User: How can an antibody grip a site where exposed hydrocarbon lies among charged side chains that are costly to strip of water? The target is a VOC domain-containing protein from Actinomycetes.

Target: MDVTRVLMVAPVRDIDIAVAWYERLLGRPADRRPMASLADWHLTASGWLQVFEDPAHAGSTLLNLEVPSLDEALSEVAERGLTAGPVQTGGVRTRFAALEDPDGNRVTLLENPVA

Starting antibody Fv: VH: EVKLEESGGGLVQPGGSMKLSCAASGFKFRNVNFDWVRQSPEKGLEWVAEITPGTDNPAIHYAESVKGRFTVSRDDSKSSVYLQMNSLRAEDTGIYYCSGLLGFYWGQGTLVTVSA VL: QVVLTQSPGIMSASPGEKVTITCSASSSVRSVYWFQQKPGTSPKLWIYSTSNLVSGVPARFRGSGSGTSYSLTISRMEAEDAATYYCQQYYKGKLTFGGGTKLEIK

Modelled complex:
């Protein structure tokens, strides 16, 4: 099996509310709306985020986004009106903090130390 | 079905106090920011206060016209937002709305009249 | 503090006419939201993030703009579009509304 791309999917109850929320998270609009019920952010060449209207599975996903600076990312989302939980430290000194979207999908922002 | 419902409005004299409530249902209340917005014929829509998610440490912001007199709070266990209004003035008269889910949902509003 | 100025304050349009309502910001903003309100009802979000129509909003509506200049356009006025329209922006925990534009049908 040859995999060319990984897509993370956040299932949500209302696509418009979710698109507005993820625009605040990412600081930019979705790159595409392939269908009325689906929005894409092309975060990297091979890593995309999809937000998909699926009320039956809304809030069921854990998403991890690695960022170069956790403190800068947290400051940016706070300025756009989002609230993250406390910063925690994991193994090998990974720093992270989580947000939840309106449906309960958890988005963890994390920073790994540079060797 | 998303629903927001304000209550607690009425007639109050200048310098008095009043507490508004907003009951919410149909979504994960603890994950949602809420705003109080008021409306009068003279000023149109005027933002009053914001409260973000956070059980112990929500972010709270106020319009300058109400800072120090109004207090917004939330009770996640009751799915409710509150606006405590003290030292009321005639210019605080208006319909007070609770708004949530990034402005996608508004309650019906509750009328506050500040009059001698 | 950002001030949003809407123009015109009130206008009338005949069925089928193109309508444009403007929202000017005193300093640059990232985007604006537009609300529709009919008498005796709560405001309804109509357009979010400058140009995205809320589901169920007729396709004749369009939002556009950037920086300090934003607009709501109706390509062909219909009687049901008569309402007051408000623009709104968010910056660092502060919401600001425009003064509103009352749109009437002729």

Advisor: It has to cover nonpolar residues such as I17, A20 and P102 while offering polar partners to D16, E23 and R24. All structures and binding effects here are computed predictions, not experimental findings. Numbering is sequential along each chain. Antibody residues are marked heavy or light, and unmarked ones are the target's.

User: What does heavy V32L + heavy T52N + light N52D do?

Advisor: It is predicted to diminish binding sharply, leaving no reliable docking. Of the original residues, only heavy T52 has a steady contact, a hydrogen bond to T83. Losing it may matter, but no mutation is isolated.

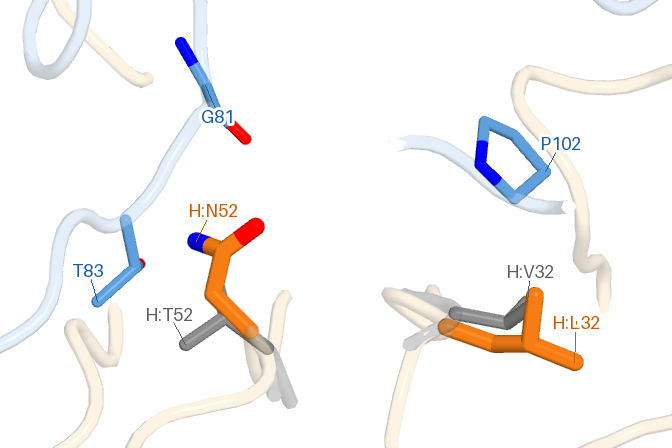
Heavy T52N and heavy V32L near G81, T83 and P102, with old side chains gray, new ones orange and target residues blue. Only one of the repeated predictions is pictured each time, with dashes for its possible hydrogen bonds; the text counts only contacts that most of the models share.

User: And heavy K28Y + light L53Q + light K92Y?

Advisor: Predicted binding falls steeply. At heavy 28, tyrosine keeps contact with G104 but loses D103, while light Y92 retains the backbone hydrogen bond to E79 and adds contact with A78. Removing lysines beside acidic residues may cost electrostatic attraction.

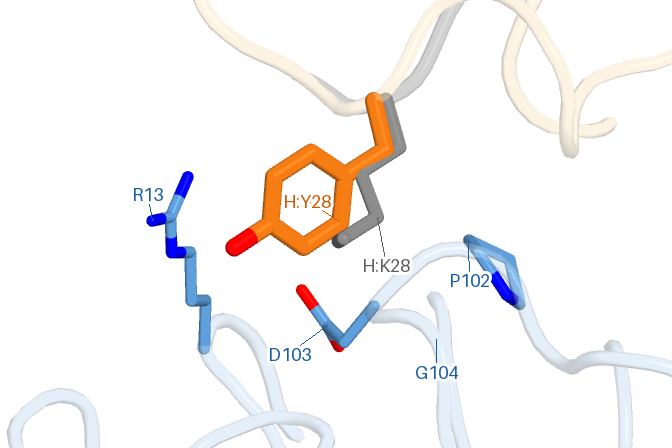
Heavy K28Y near R13, P102, D103 and G104.

User: What about heavy V32L + heavy L101A + light L53W?

Advisor: Modelled binding is greatly diminished, and the mutant's placement is uncertain. Heavy L101 lies against I17 and P102, a nonpolar stretch that alanine is probably too short to cover. The other mutations may contribute.

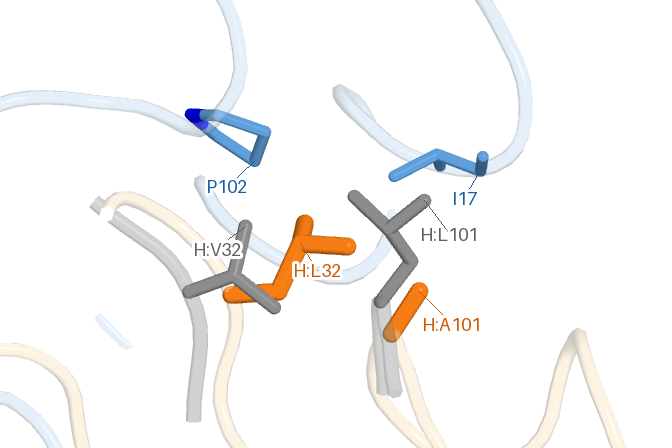
Heavy L101A and heavy V32L near I17 and P102.

User: Heavy T55S + light R30S?

Advisor: This pair is predicted to boost binding and becomes the working design. Light R30 only grazes G27, and neither serine makes a lasting contact, so the contacts do not explain the gain.

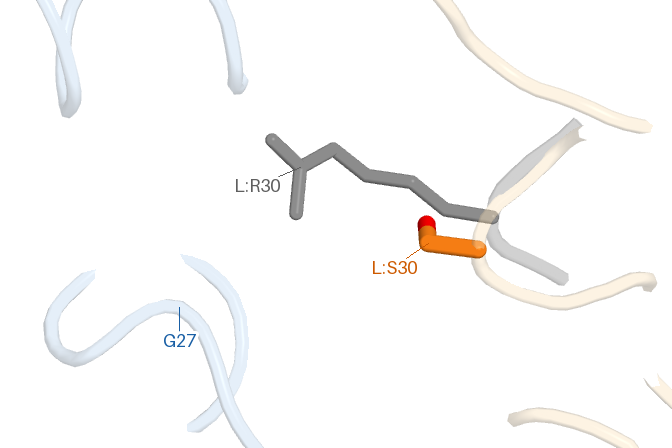
Light R30S near G27.

User: How does heavy N31V + light K94R compare?

Advisor: Predicted binding is essentially unchanged, so neither is kept. Heavy N31 hydrogen-bonds to E100 and the D101 backbone, whereas valine simply rests against E100 and P102. Elsewhere, light Y33 gains a hydrogen bond to R24 and heavy T52 loses its bond to T83, so the changes may cancel.

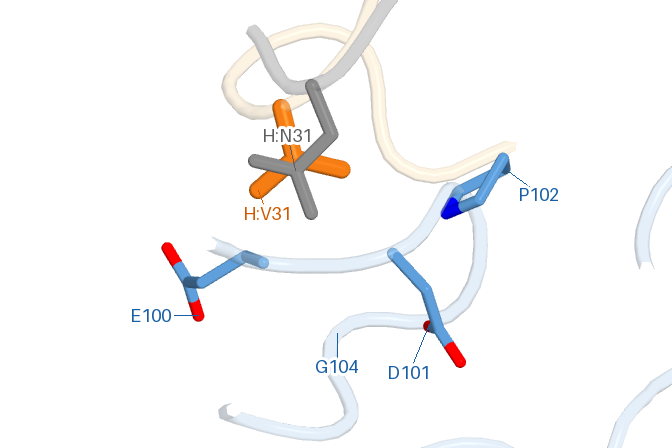
Heavy N31V near E100, D101, P102 and G104.

User: Heavy F104R + heavy Y105W + light Y90L?

Advisor: A large loss of binding is predicted, with no dependable complex. In the working design, heavy F104 covers D16, I17 and A20, heavy Y105 meets I17, and light Y90 lies against R24, R80 and G81, hydrogen-bonding to the G81 backbone. Replacing these rings together probably spoils the fit.

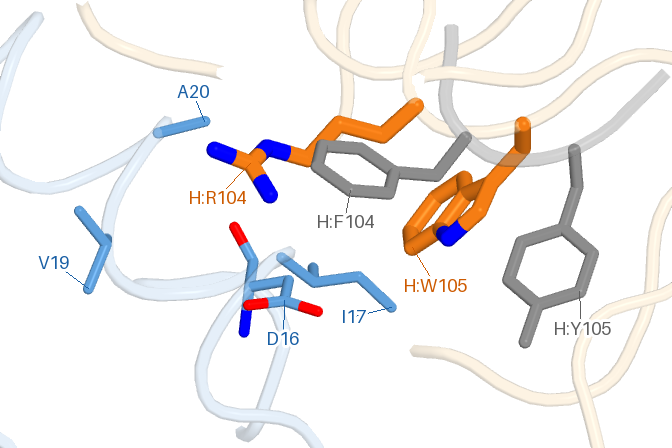
Heavy F104R and heavy Y105W near D16, I17, V19 and A20.

User: What happens with heavy K28R + heavy L101W + heavy F104L?

Advisor: They are predicted to diminish binding severely, and no trustworthy arrangement emerges. Tryptophan may crowd the space at I17 and P102, while leucine at heavy 104 offers the target helix less surface than a ring.

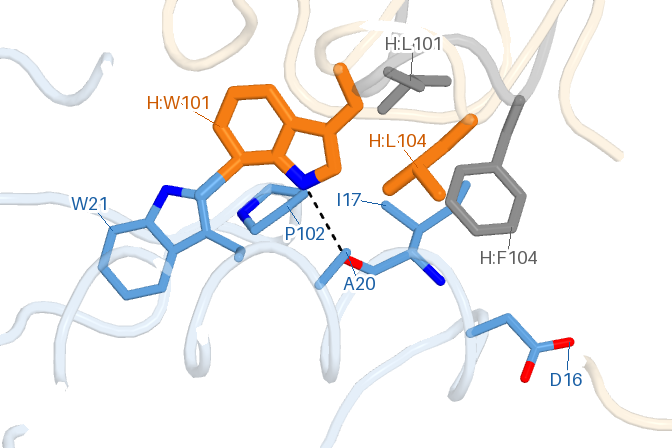
Heavy L101W and heavy F104L near D16, I17, A20, W21 and P102.

User: Heavy R30N + heavy N31V + heavy G103S?

Advisor: Binding gets a predicted boost, and all three join the working design. Heavy 30 gives up its salt bridge to E100, heavy V31 trades hydrogen bonds for packing against E100 and P102, and heavy S103 has no steady contact. Exposed polar pairs compete with water, so they may be cheap to lose. Still, the earlier mutant with this valine is neutral, and the source of the gain is unclear.

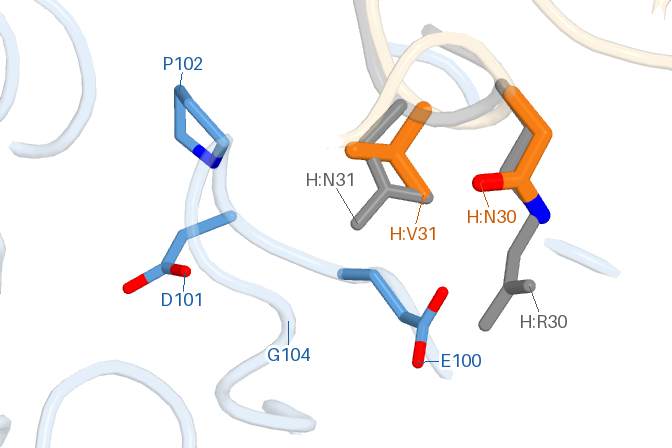
Heavy N31V and heavy R30N near E100, D101, P102 and G104.

User: And heavy N33Y + light Y33F?

Advisor: Computed binding drops sharply. Heavy N33 hydrogen-bonds to the G81 backbone; tyrosine instead leans on G81 and L82 and bonds to the T83 backbone. That loop may prefer a small partner, though light 33 also loses its hydroxyl and its faint contact with R24.

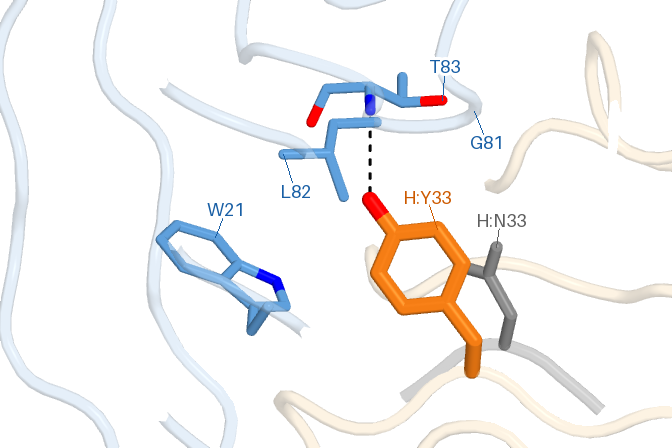
Heavy N33Y near W21, G81, L82 and T83.

User: Heavy F34M + heavy D56N + light L95Y?

Advisor: These are predicted to boost binding and are carried forward. Light L95 has no steady contact, but tyrosine reaches R24 with a hydrogen bond. That is a plausible cause, although the heavy mutations, which make no stable contact, could act indirectly.

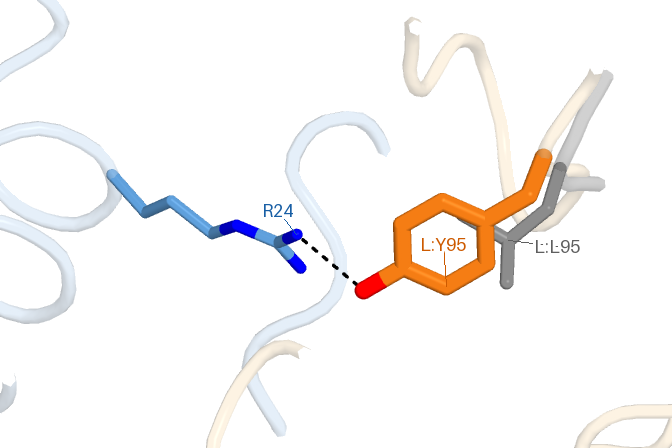
Light L95Y near R24.

User: What of heavy F104L + light Y95F?

Advisor: Expected binding is strongly diminished. Heavy L104 keeps I17 but loses D16 and A20, and light F95 lacks the hydroxyl that bonds to R24. Either loss could be responsible, and a new salt bridge from heavy K28 to E100 does not compensate.

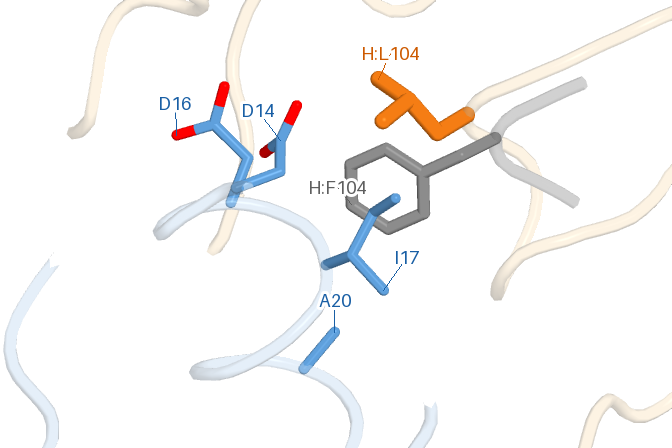
Heavy F104L near D14, D16, I17 and A20.

User: Heavy L101P + light L53Q + light Y90F?

Advisor: This mutant is predicted to diminish binding. Proline keeps I17 but lets go of P102, which heavy V32 now meets. Light F90 preserves the ring's contacts and light Q53 still only brushes D16, so suspicion falls on the shorter, more rigid proline.

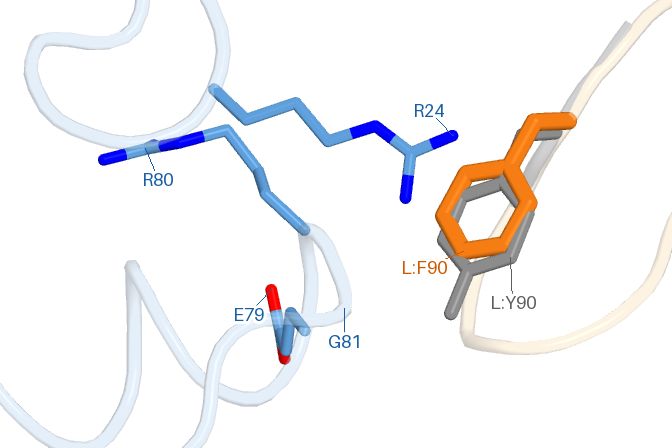
Light Y90F near R24, E79, R80 and G81.

User: Heavy V31N + heavy F104K + light S49K?

Advisor: Modelled binding plunges, and the docking is unreliable. Lysines replace both the ring covering I17 and A20 and the serine bonded to E23, perhaps forcing long, charged side chains into tight spaces.

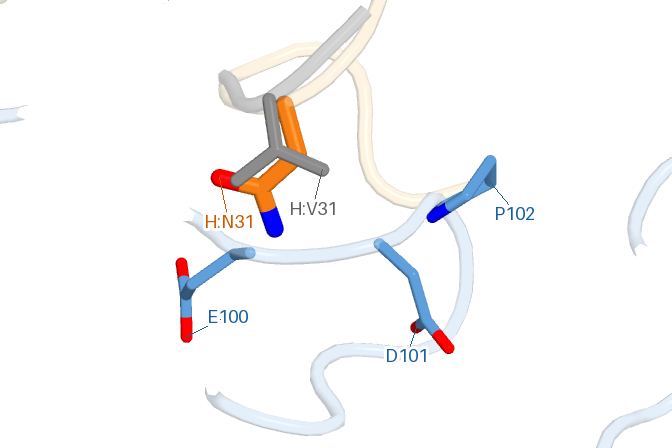
Heavy V31N, overlaid on the working design's pose, near E100, D101 and P102.

User: And just heavy V31N + light S49K?

Advisor: Predicted binding is again greatly diminished, with no settled complex even though heavy F104 is intact. Earlier designs tolerate heavy N31, so light K49 is the likelier culprit, despite a charge that complements E23.

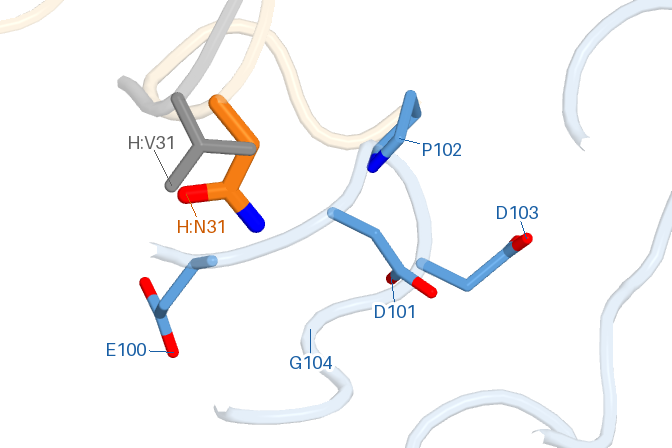
Heavy V31N, overlaid on the working design's pose, near E100 through G104.

User: Heavy N33Q + heavy T52R + heavy P53R?

Advisor: The prediction is diminished binding. Heavy R52 bonds to the A78 backbone and heavy R53 rests on T83, but the longer heavy Q33 loses the hydrogen bond to G81. That loss may outweigh the new contacts.

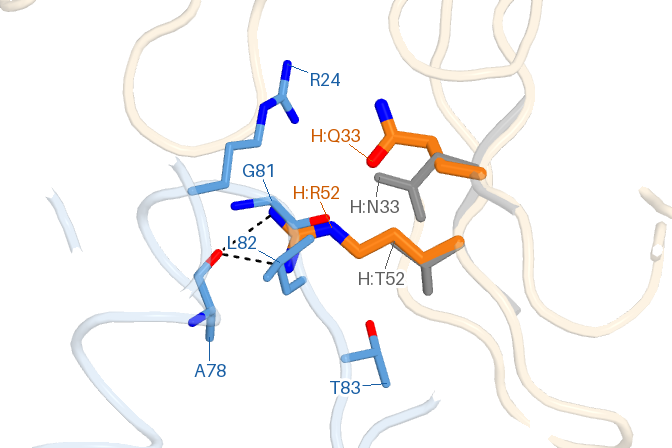
Heavy T52R and heavy N33Q near R24, A78, G81, L82 and T83.

User: Which design is best overall?

Advisor: The one carrying heavy R30N + heavy N31V + heavy F34M + heavy T55S + heavy D56N + heavy G103S + light R30S + light L95Y. Together these are predicted to boost binding greatly over the start, with a confidently modelled interface.

Final design: VH: EVKLEESGGGLVQPGGSMKLSCAASGFKFNVVNMDWVRQSPEKGLEWVAEITPGSNNPAIHYAESVKGRFTVSRDDSKSSVYLQMNSLRAEDTGIYYCSGLLSFYWGQGTLVTVSA VL: QVVLTQSPGIMSASPGEKVTITCSASSSVSSVYWFQQKPGTSPKLWIYSTSNLVSGVPARFRGSGSGTSYSLTISRMEAEDAATYYCQQYYKGKYTFGGGTKLEIK

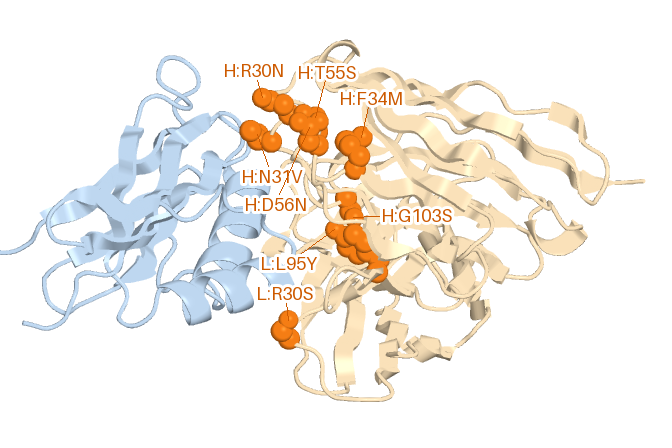
The final complex, with the target pale blue, the antibody pale orange and side chains that differ from the start as orange spheres.

User: So what does this target want from a binder?

Advisor: The predictions favor a hydrophobic core over I17, A20, W21 and P102: leucines at heavy 101 and 102, and aromatic rings at heavy 104 and 105. Beside it, light Y90 covers R24, R80 and G81, and heavy 31 accepts valine without a salt bridge from heavy 30.

Around the core, they favor neutral hydrogen-bonding groups: light Y48 and light S55 for D16, light S49 for E23, light Y95 for R24, heavy N33 for the G81 backbone, and the light K92 backbone for that of E79.

Because the mutations come in groups, individual warnings are inferences. The predictions argue against resizing heavy L101, removing the ring at heavy 104 or the hydroxyl at light 95, enlarging heavy N33, placing lysine at light 49, or exchanging both heavy K28 and light K92 for tyrosine.